# Designing a minibinder for a RelE/ParE family toxin

Burying a nonpolar side chain releases ordered water, whereas burying a charge costs hydration that a partner must repay. A site that mixes leucines and valines with lysines and arginines poses both problems at once. Our site lies on a type II toxin-antitoxin system RelE/ParE family toxin from Pseudonocardiaceae.

Target sequence: MTYSVKVLRPARKVLEKLARAQPKHAEAIEDAIEDLAEEPRPRCGKPLTGVPGVWRIRVGGYRVCYTINDGELLVLVVTISTRDDVYQMLRRYLGQ

Starting 82-residue binder: RNWEVEPVDADLIARNVGGSIKSVIIIMFMPGQLLYDLMMDELKKAEKKGDKKRMEEIRKEYGEEFESMRKELSSFLKRKLS

All structures and outcomes here are computed, and none has been confirmed by experiment. Each trial modifies the current lead, initially the starting binder, and is compared with it.

## The binder's second helix and N-terminal loop

The first trial is I27R, in helix 2, where the binder's Ile27 rests against target Val54 and Val78. With it applied, predicted binding is greatly reduced. The model cannot place this variant reliably, so its contacts are unknown. A charged guanidinium probably suits a pair of valines poorly.

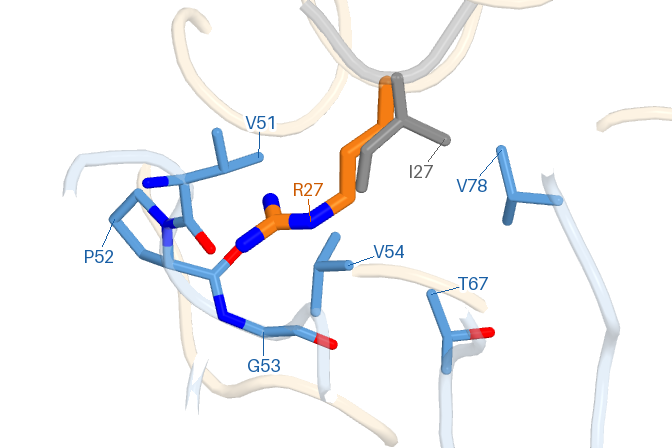
I27R, laid onto the earlier pose near target Val54 and Val78, with the old side chain gray, the new one orange and target residues blue. The close-ups each come from a single predicted structure, whose polar contacts are dashed; a bond that most other predictions lack is treated as absent in the text.

The next trial combines V5A, R15Y and S23E. The binder's loop residue Val5 touches target Arg9 and Arg12, Arg15 in helix 1 grazes target Asn69, and Ser23 in helix 2 hydrogen-bonds to the backbone of target Pro52. Carrying all three, the binder is about unchanged in predicted binding. Ala5 keeps only Arg12, Tyr15 hydrogen-bonds to target Glu72, and Glu23 touches Pro52 without the hydrogen bond. Gains and losses may cancel, and the lead stays.

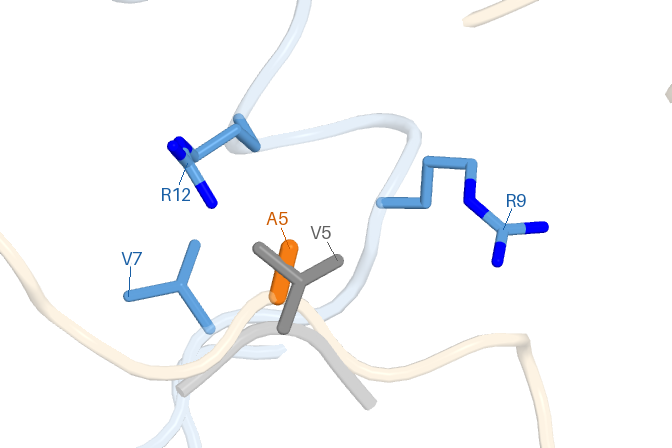
V5A beside target Val7, Arg9 and Arg12.

E4K reverses a charge in the loop, where the binder's Glu4 lies against target Lys6 and forms a backbone hydrogen bond with target Val7. The interaction is expected to be essentially unaffected. Lys4 loses the Lys6 contact but keeps the backbone bond, which may be what counts here.

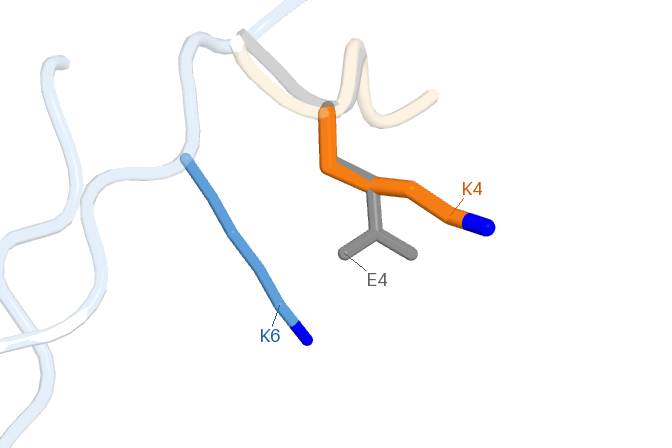
E4K beside target Lys6.

R1M, L34E and Y62R come together. The binder's Arg1 forms a salt bridge with target Glu34, Leu34 in helix 2 touches target Val14, and Tyr62 in helix 3 brushes target Lys13. Should all three be made, recognition is predicted to deteriorate sharply. No dependable complex emerges. Losing a salt bridge and charging a nonpolar contact are both plausible causes, but this trial cannot separate them.

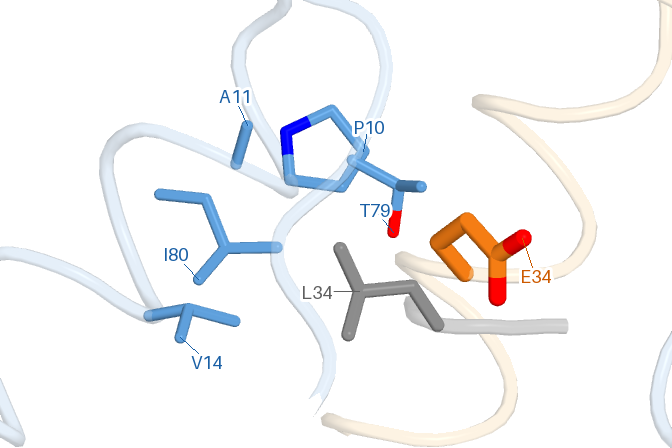
L34E, laid onto the earlier pose near target Pro10, Val14 and Ile80.

E6D shortens the binder's Glu6, a loop residue that forms a salt bridge with target Lys6, touches Leu8 and bonds backbone to backbone with Val7 and Arg9. In predicted binding, the variant is on par with the current lead. Asp6 retains only the backbone bonds, suggesting that the salt bridge adds little.

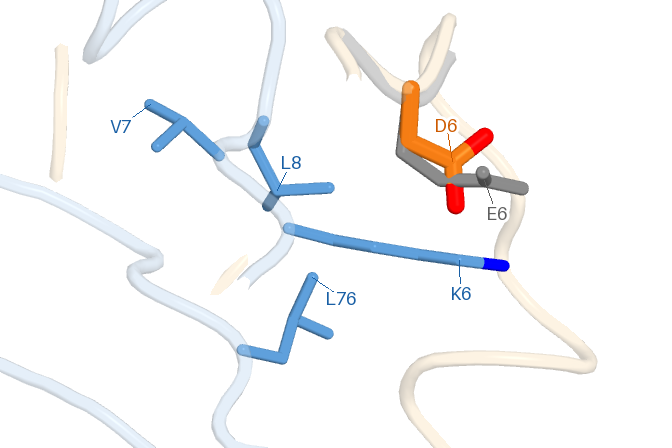
E6D beside target Lys6, Val7 and Leu8.

## Helix 2 near the target's C-terminal end, and the strand edge

L34F enlarges the binder's Leu34, which touches target Val14. In the prediction, the change seems to do little. Phe34 keeps Val14 and also reaches target Ile80, Ser81 and Thr82. There is apparently room for a ring, but no reward for it.

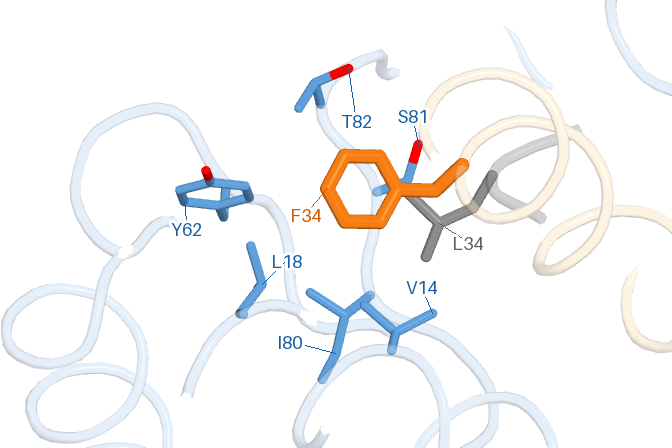
L34F near target Val14, Ile80, Ser81 and Thr82, with the old binder laid onto the new pose.

Q33V replaces the binder's Gln33, which only skims target Tyr93. With it applied, modelled binding is maintained. Val33 settles against target Met89 and Tyr93, and the binder's Asp37 gains a salt bridge with target Arg92, yet these additions bring no clear benefit.

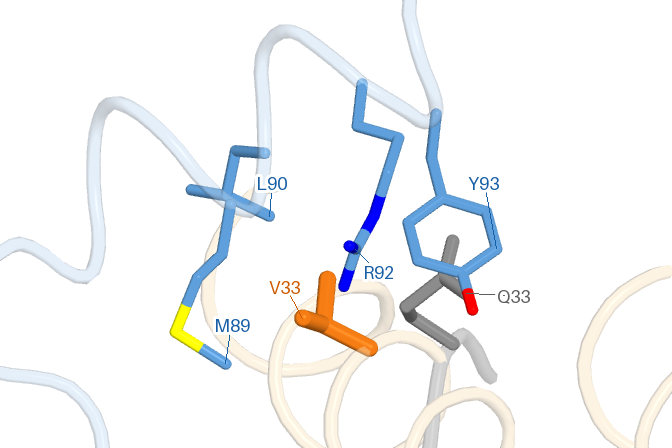
Q33V beside target Met89, Arg92 and Tyr93.

E4D returns to the binder's Glu4, which meets target Lys6 and the backbone of Val7. Carrying it, the binder is about unchanged in predicted binding. Asp4 preserves both contacts. Since lysine also serves, neither charge nor length appears decisive here.

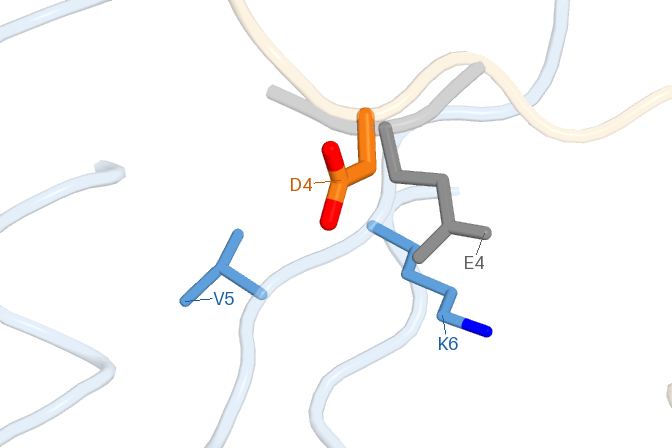
E4D beside target Val5 and Lys6.

Q33I puts a larger branched residue in place of the binder's Gln33, with its faint contact to target Tyr93. The interaction is again expected to be unaffected. Ile33 touches target Met89, while the binder's Glu6 loses target Leu8. The position seems tolerant, and the starting binder remains the current lead.

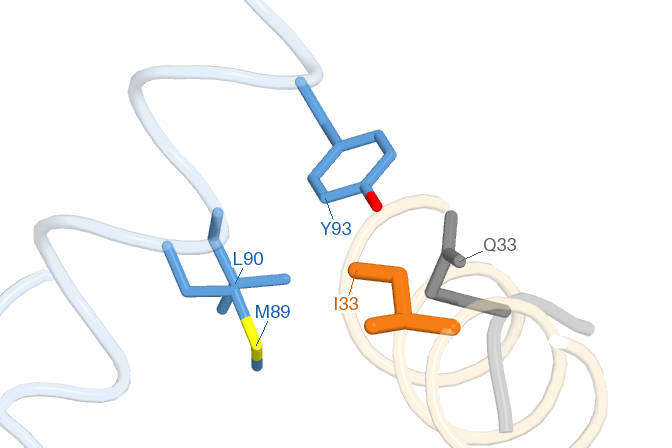
Q33I beside target Met89, Leu90 and Tyr93.

## Around target Arg9 and Lys13

Now E4P, F29L and S68R are combined. The binder's Glu4 meets target Lys6 and Val7, Phe29 in helix 2 leans on target Tyr93, and Ser68 in helix 3 has no stable target contact. Should all three be made, recognition is predicted to improve, and this variant becomes the current lead.

Pro4 and Leu29 keep their predecessors' contacts, and Arg68 lies against target Arg9 despite the like charge. The binder also gains hydrogen bonds from Trp3 to target Arg12 and from Lys22 to target Gly50. Proline may stiffen the loop, but no single replacement can take the credit.

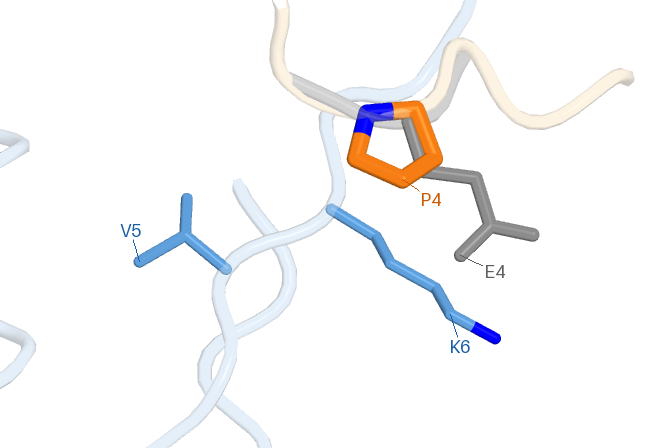
E4P beside target Val5 and Lys6.

R68M removes the charge from the binder's Arg68, next to target Arg9. In predicted binding, it leaves the binder on par with the current lead. Met68 still touches Arg9, so the charge seems neither necessary nor costly. Arg68 stays.

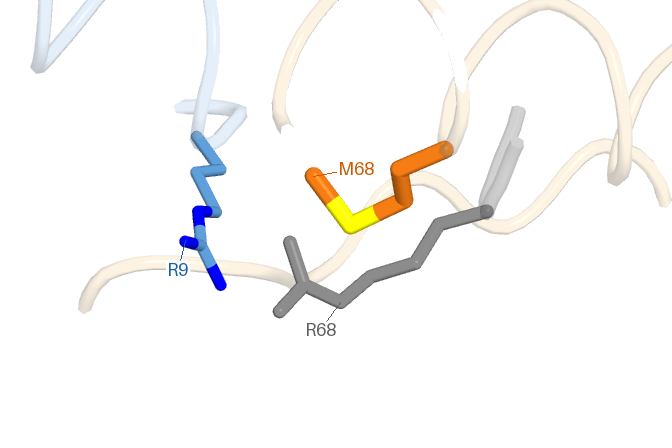
R68M beside target Arg9.

L35A trims the binder's Leu35, which extends from helix 2 to target Lys13. The change seems to help predicted binding and is carried forward. Ala35 makes no lasting target contact in this model, so the contacts do not explain the gain. Relief of crowding is one possibility.

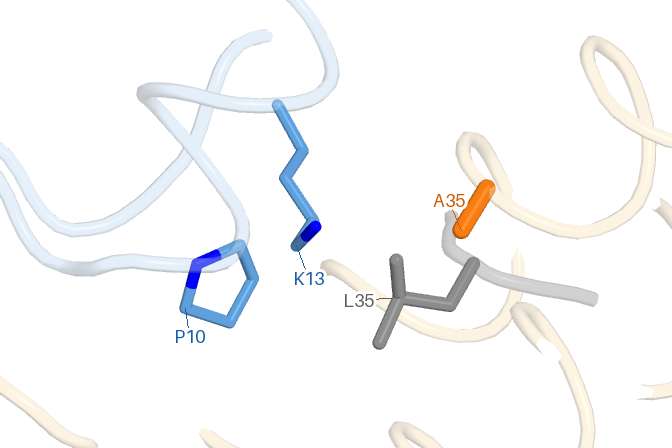
L35A beside target Pro10 and Lys13.

## Helix 1, the loop and the flank of helix 2

I13T alters helix 1, where the binder's Ile13 sits against target Leu8. With it applied, predicted binding is greatly reduced. Thr13 only grazes target Leu8 and Leu76, and the salt bridge from the binder's Glu61 to target Lys13 disappears. A smaller, more polar side chain probably covers these leucines poorly.

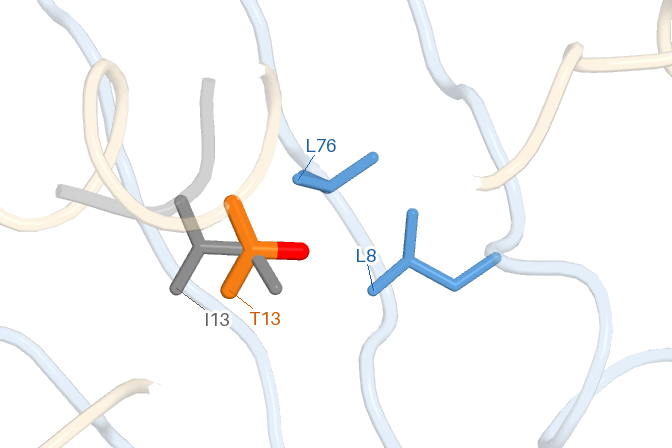
I13T beside target Leu8 and Leu76.

W3Y exchanges an aromatic residue in the loop. The binder's Trp3 lies among target Val5, Val7, Glu30, Ile33 and Glu34, and its backbone bonds to target Arg12. Carrying tyrosine, the binder is impaired in predicted binding. Tyr3 hydrogen-bonds to the Glu30 backbone but loses Val5 and the Arg12 bond. The broader indole likely fills this pocket better.

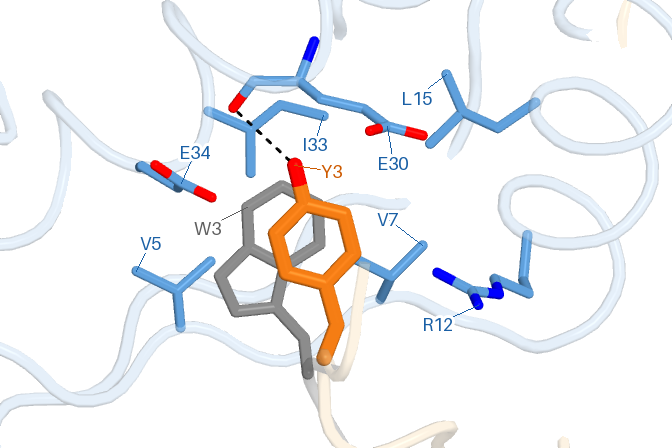
W3Y among target Val5, Val7, Arg12, Glu30, Ile33 and Glu34.

Another trial joins L12N, K22E and D37E. The binder's Leu12 in helix 1 touches target Leu76, while in helix 2 Lys22 bonds to the backbone of target Gly50 and Asp37 pairs with target Arg92. The interaction is expected to be strongly disfavoured. The model finds no trustworthy arrangement. Asparagine is a poor partner for leucine, and glutamate cannot donate lysine's hydrogen bond, but the blame cannot be assigned.

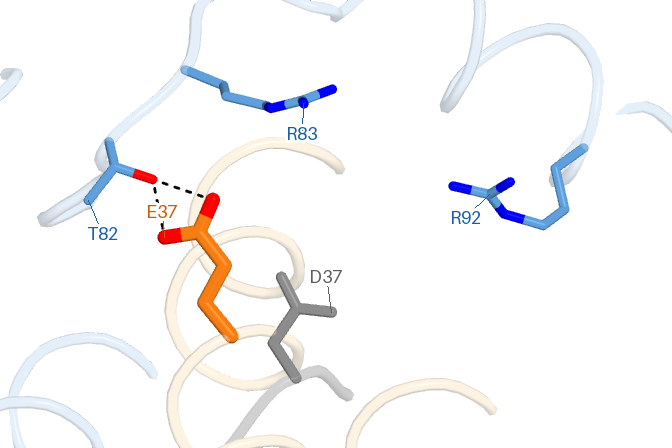
D37E near target Thr82, Arg83 and Arg92.

L34E now appears alone, replacing the binder's Leu34, which in the current lead touches target Val14 and Ile80. Should it be made, recognition is predicted to deteriorate. Glu34 trades those contacts for hydrogen bonds to target Ser81 and Thr82, which apparently do not repay the lost nonpolar packing.

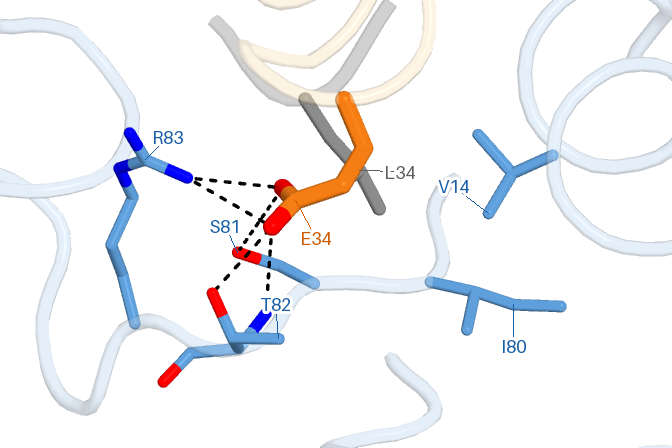
L34E near target Val14, Ile80, Ser81 and Thr82.

L34K tries the opposite charge at the same binder leucine, beside target Val14 and Ile80. In predicted binding, the variant is inferior to the current lead. Lys34 keeps Val14 and forms a salt bridge with target Asp85, but loses Ile80. With phenylalanine tolerated and both charges penalized, the position seems to need a nonpolar residue.

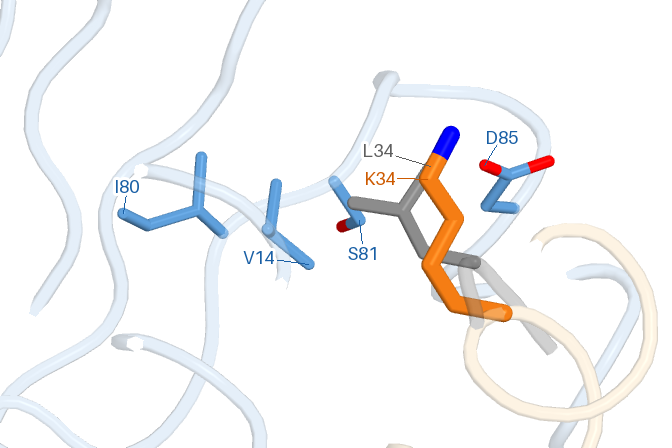
L34K near target Val14, Ile80 and Asp85.

## Helix 3 and the middle of helix 2

E72S replaces the binder's Glu72 in helix 3, which makes no persistent contact with the target. The change seems to help predicted binding greatly, giving a new current lead. Ser72 also stays clear of the target. Elsewhere, the binder's Val8 meets target Leu8 and Asn16 meets target Leu76, while Glu6 loses both leucines. The effect may be indirect, and these shifts do not explain its size.

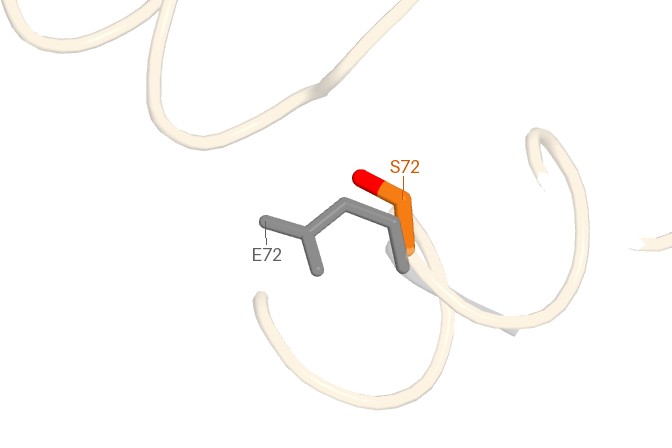
E72S, with the old binder laid onto the new pose and no target residue close enough to draw.

P31A replaces the binder's Pro31, which lies within helix 2 against target Leu8 and Val78. With it applied, predicted binding is enhanced, and the replacement is kept. Ala31 touches the target only lightly, but the binder's Lys22 and Ser23 regain hydrogen bonds to the backbones of target Gly50 and Pro52. Alanine supplies the backbone NH that proline lacks, so a more regular helix may be responsible.

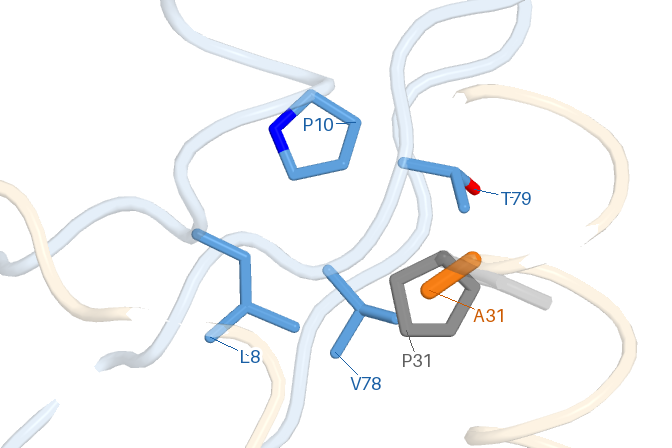
P31A beside target Leu8, Pro10, Val78 and Thr79.

## What this target wants from a binder

The best design carries E4P, F29L, P31A, L35A, S68R and E72S. Its interface is modelled with confidence, and its predicted binding is far better than that of the starting binder.

Final binder: RNWPVEPVDADLIARNVGGSIKSVIIIMLMAGQLAYDLMMDELKKAEKKGDKKRMEEIRKEYGEEFERMRKSLSSFLKRKLS

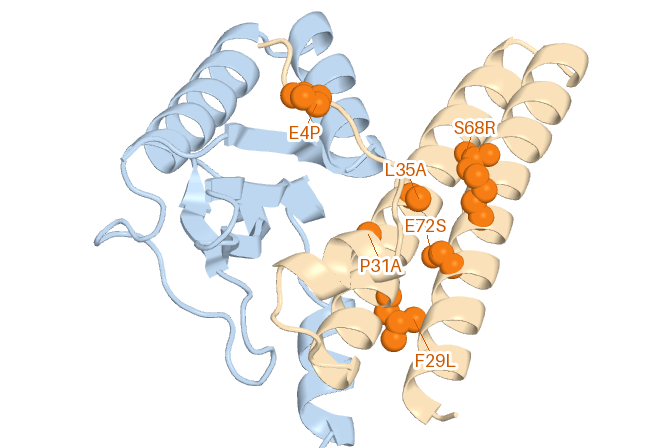
The whole final complex, with the target pale blue, the binder pale orange and side chains that differ from the start as orange spheres.

The predictions favor large nonpolar side chains at key binder positions: Trp3 in the pocket by target Val5, Val7 and Ile33, Ile13 near target Leu8, Ile27 against target Val54 and Val78, and leucine or phenylalanine at 34 beside target Val14. The binder's Leu12, Ile26 and Met30 extend this nonpolar surface in the final model, though none is tested alone.

Binder positions 4 and 6 pair with the target's strand edge through their backbones and accept the side chains tried, as do positions 33 and 68 at their own sites. Small residues are favored in the binder's helices, with alanine at 31 and 35 and serine at 72.

The replacements to avoid are a charge at binder position 27 or 34 and a smaller, more polar residue at 3 or 13. In these predictions, a new hydrogen bond or salt bridge does not make up for lost nonpolar contact.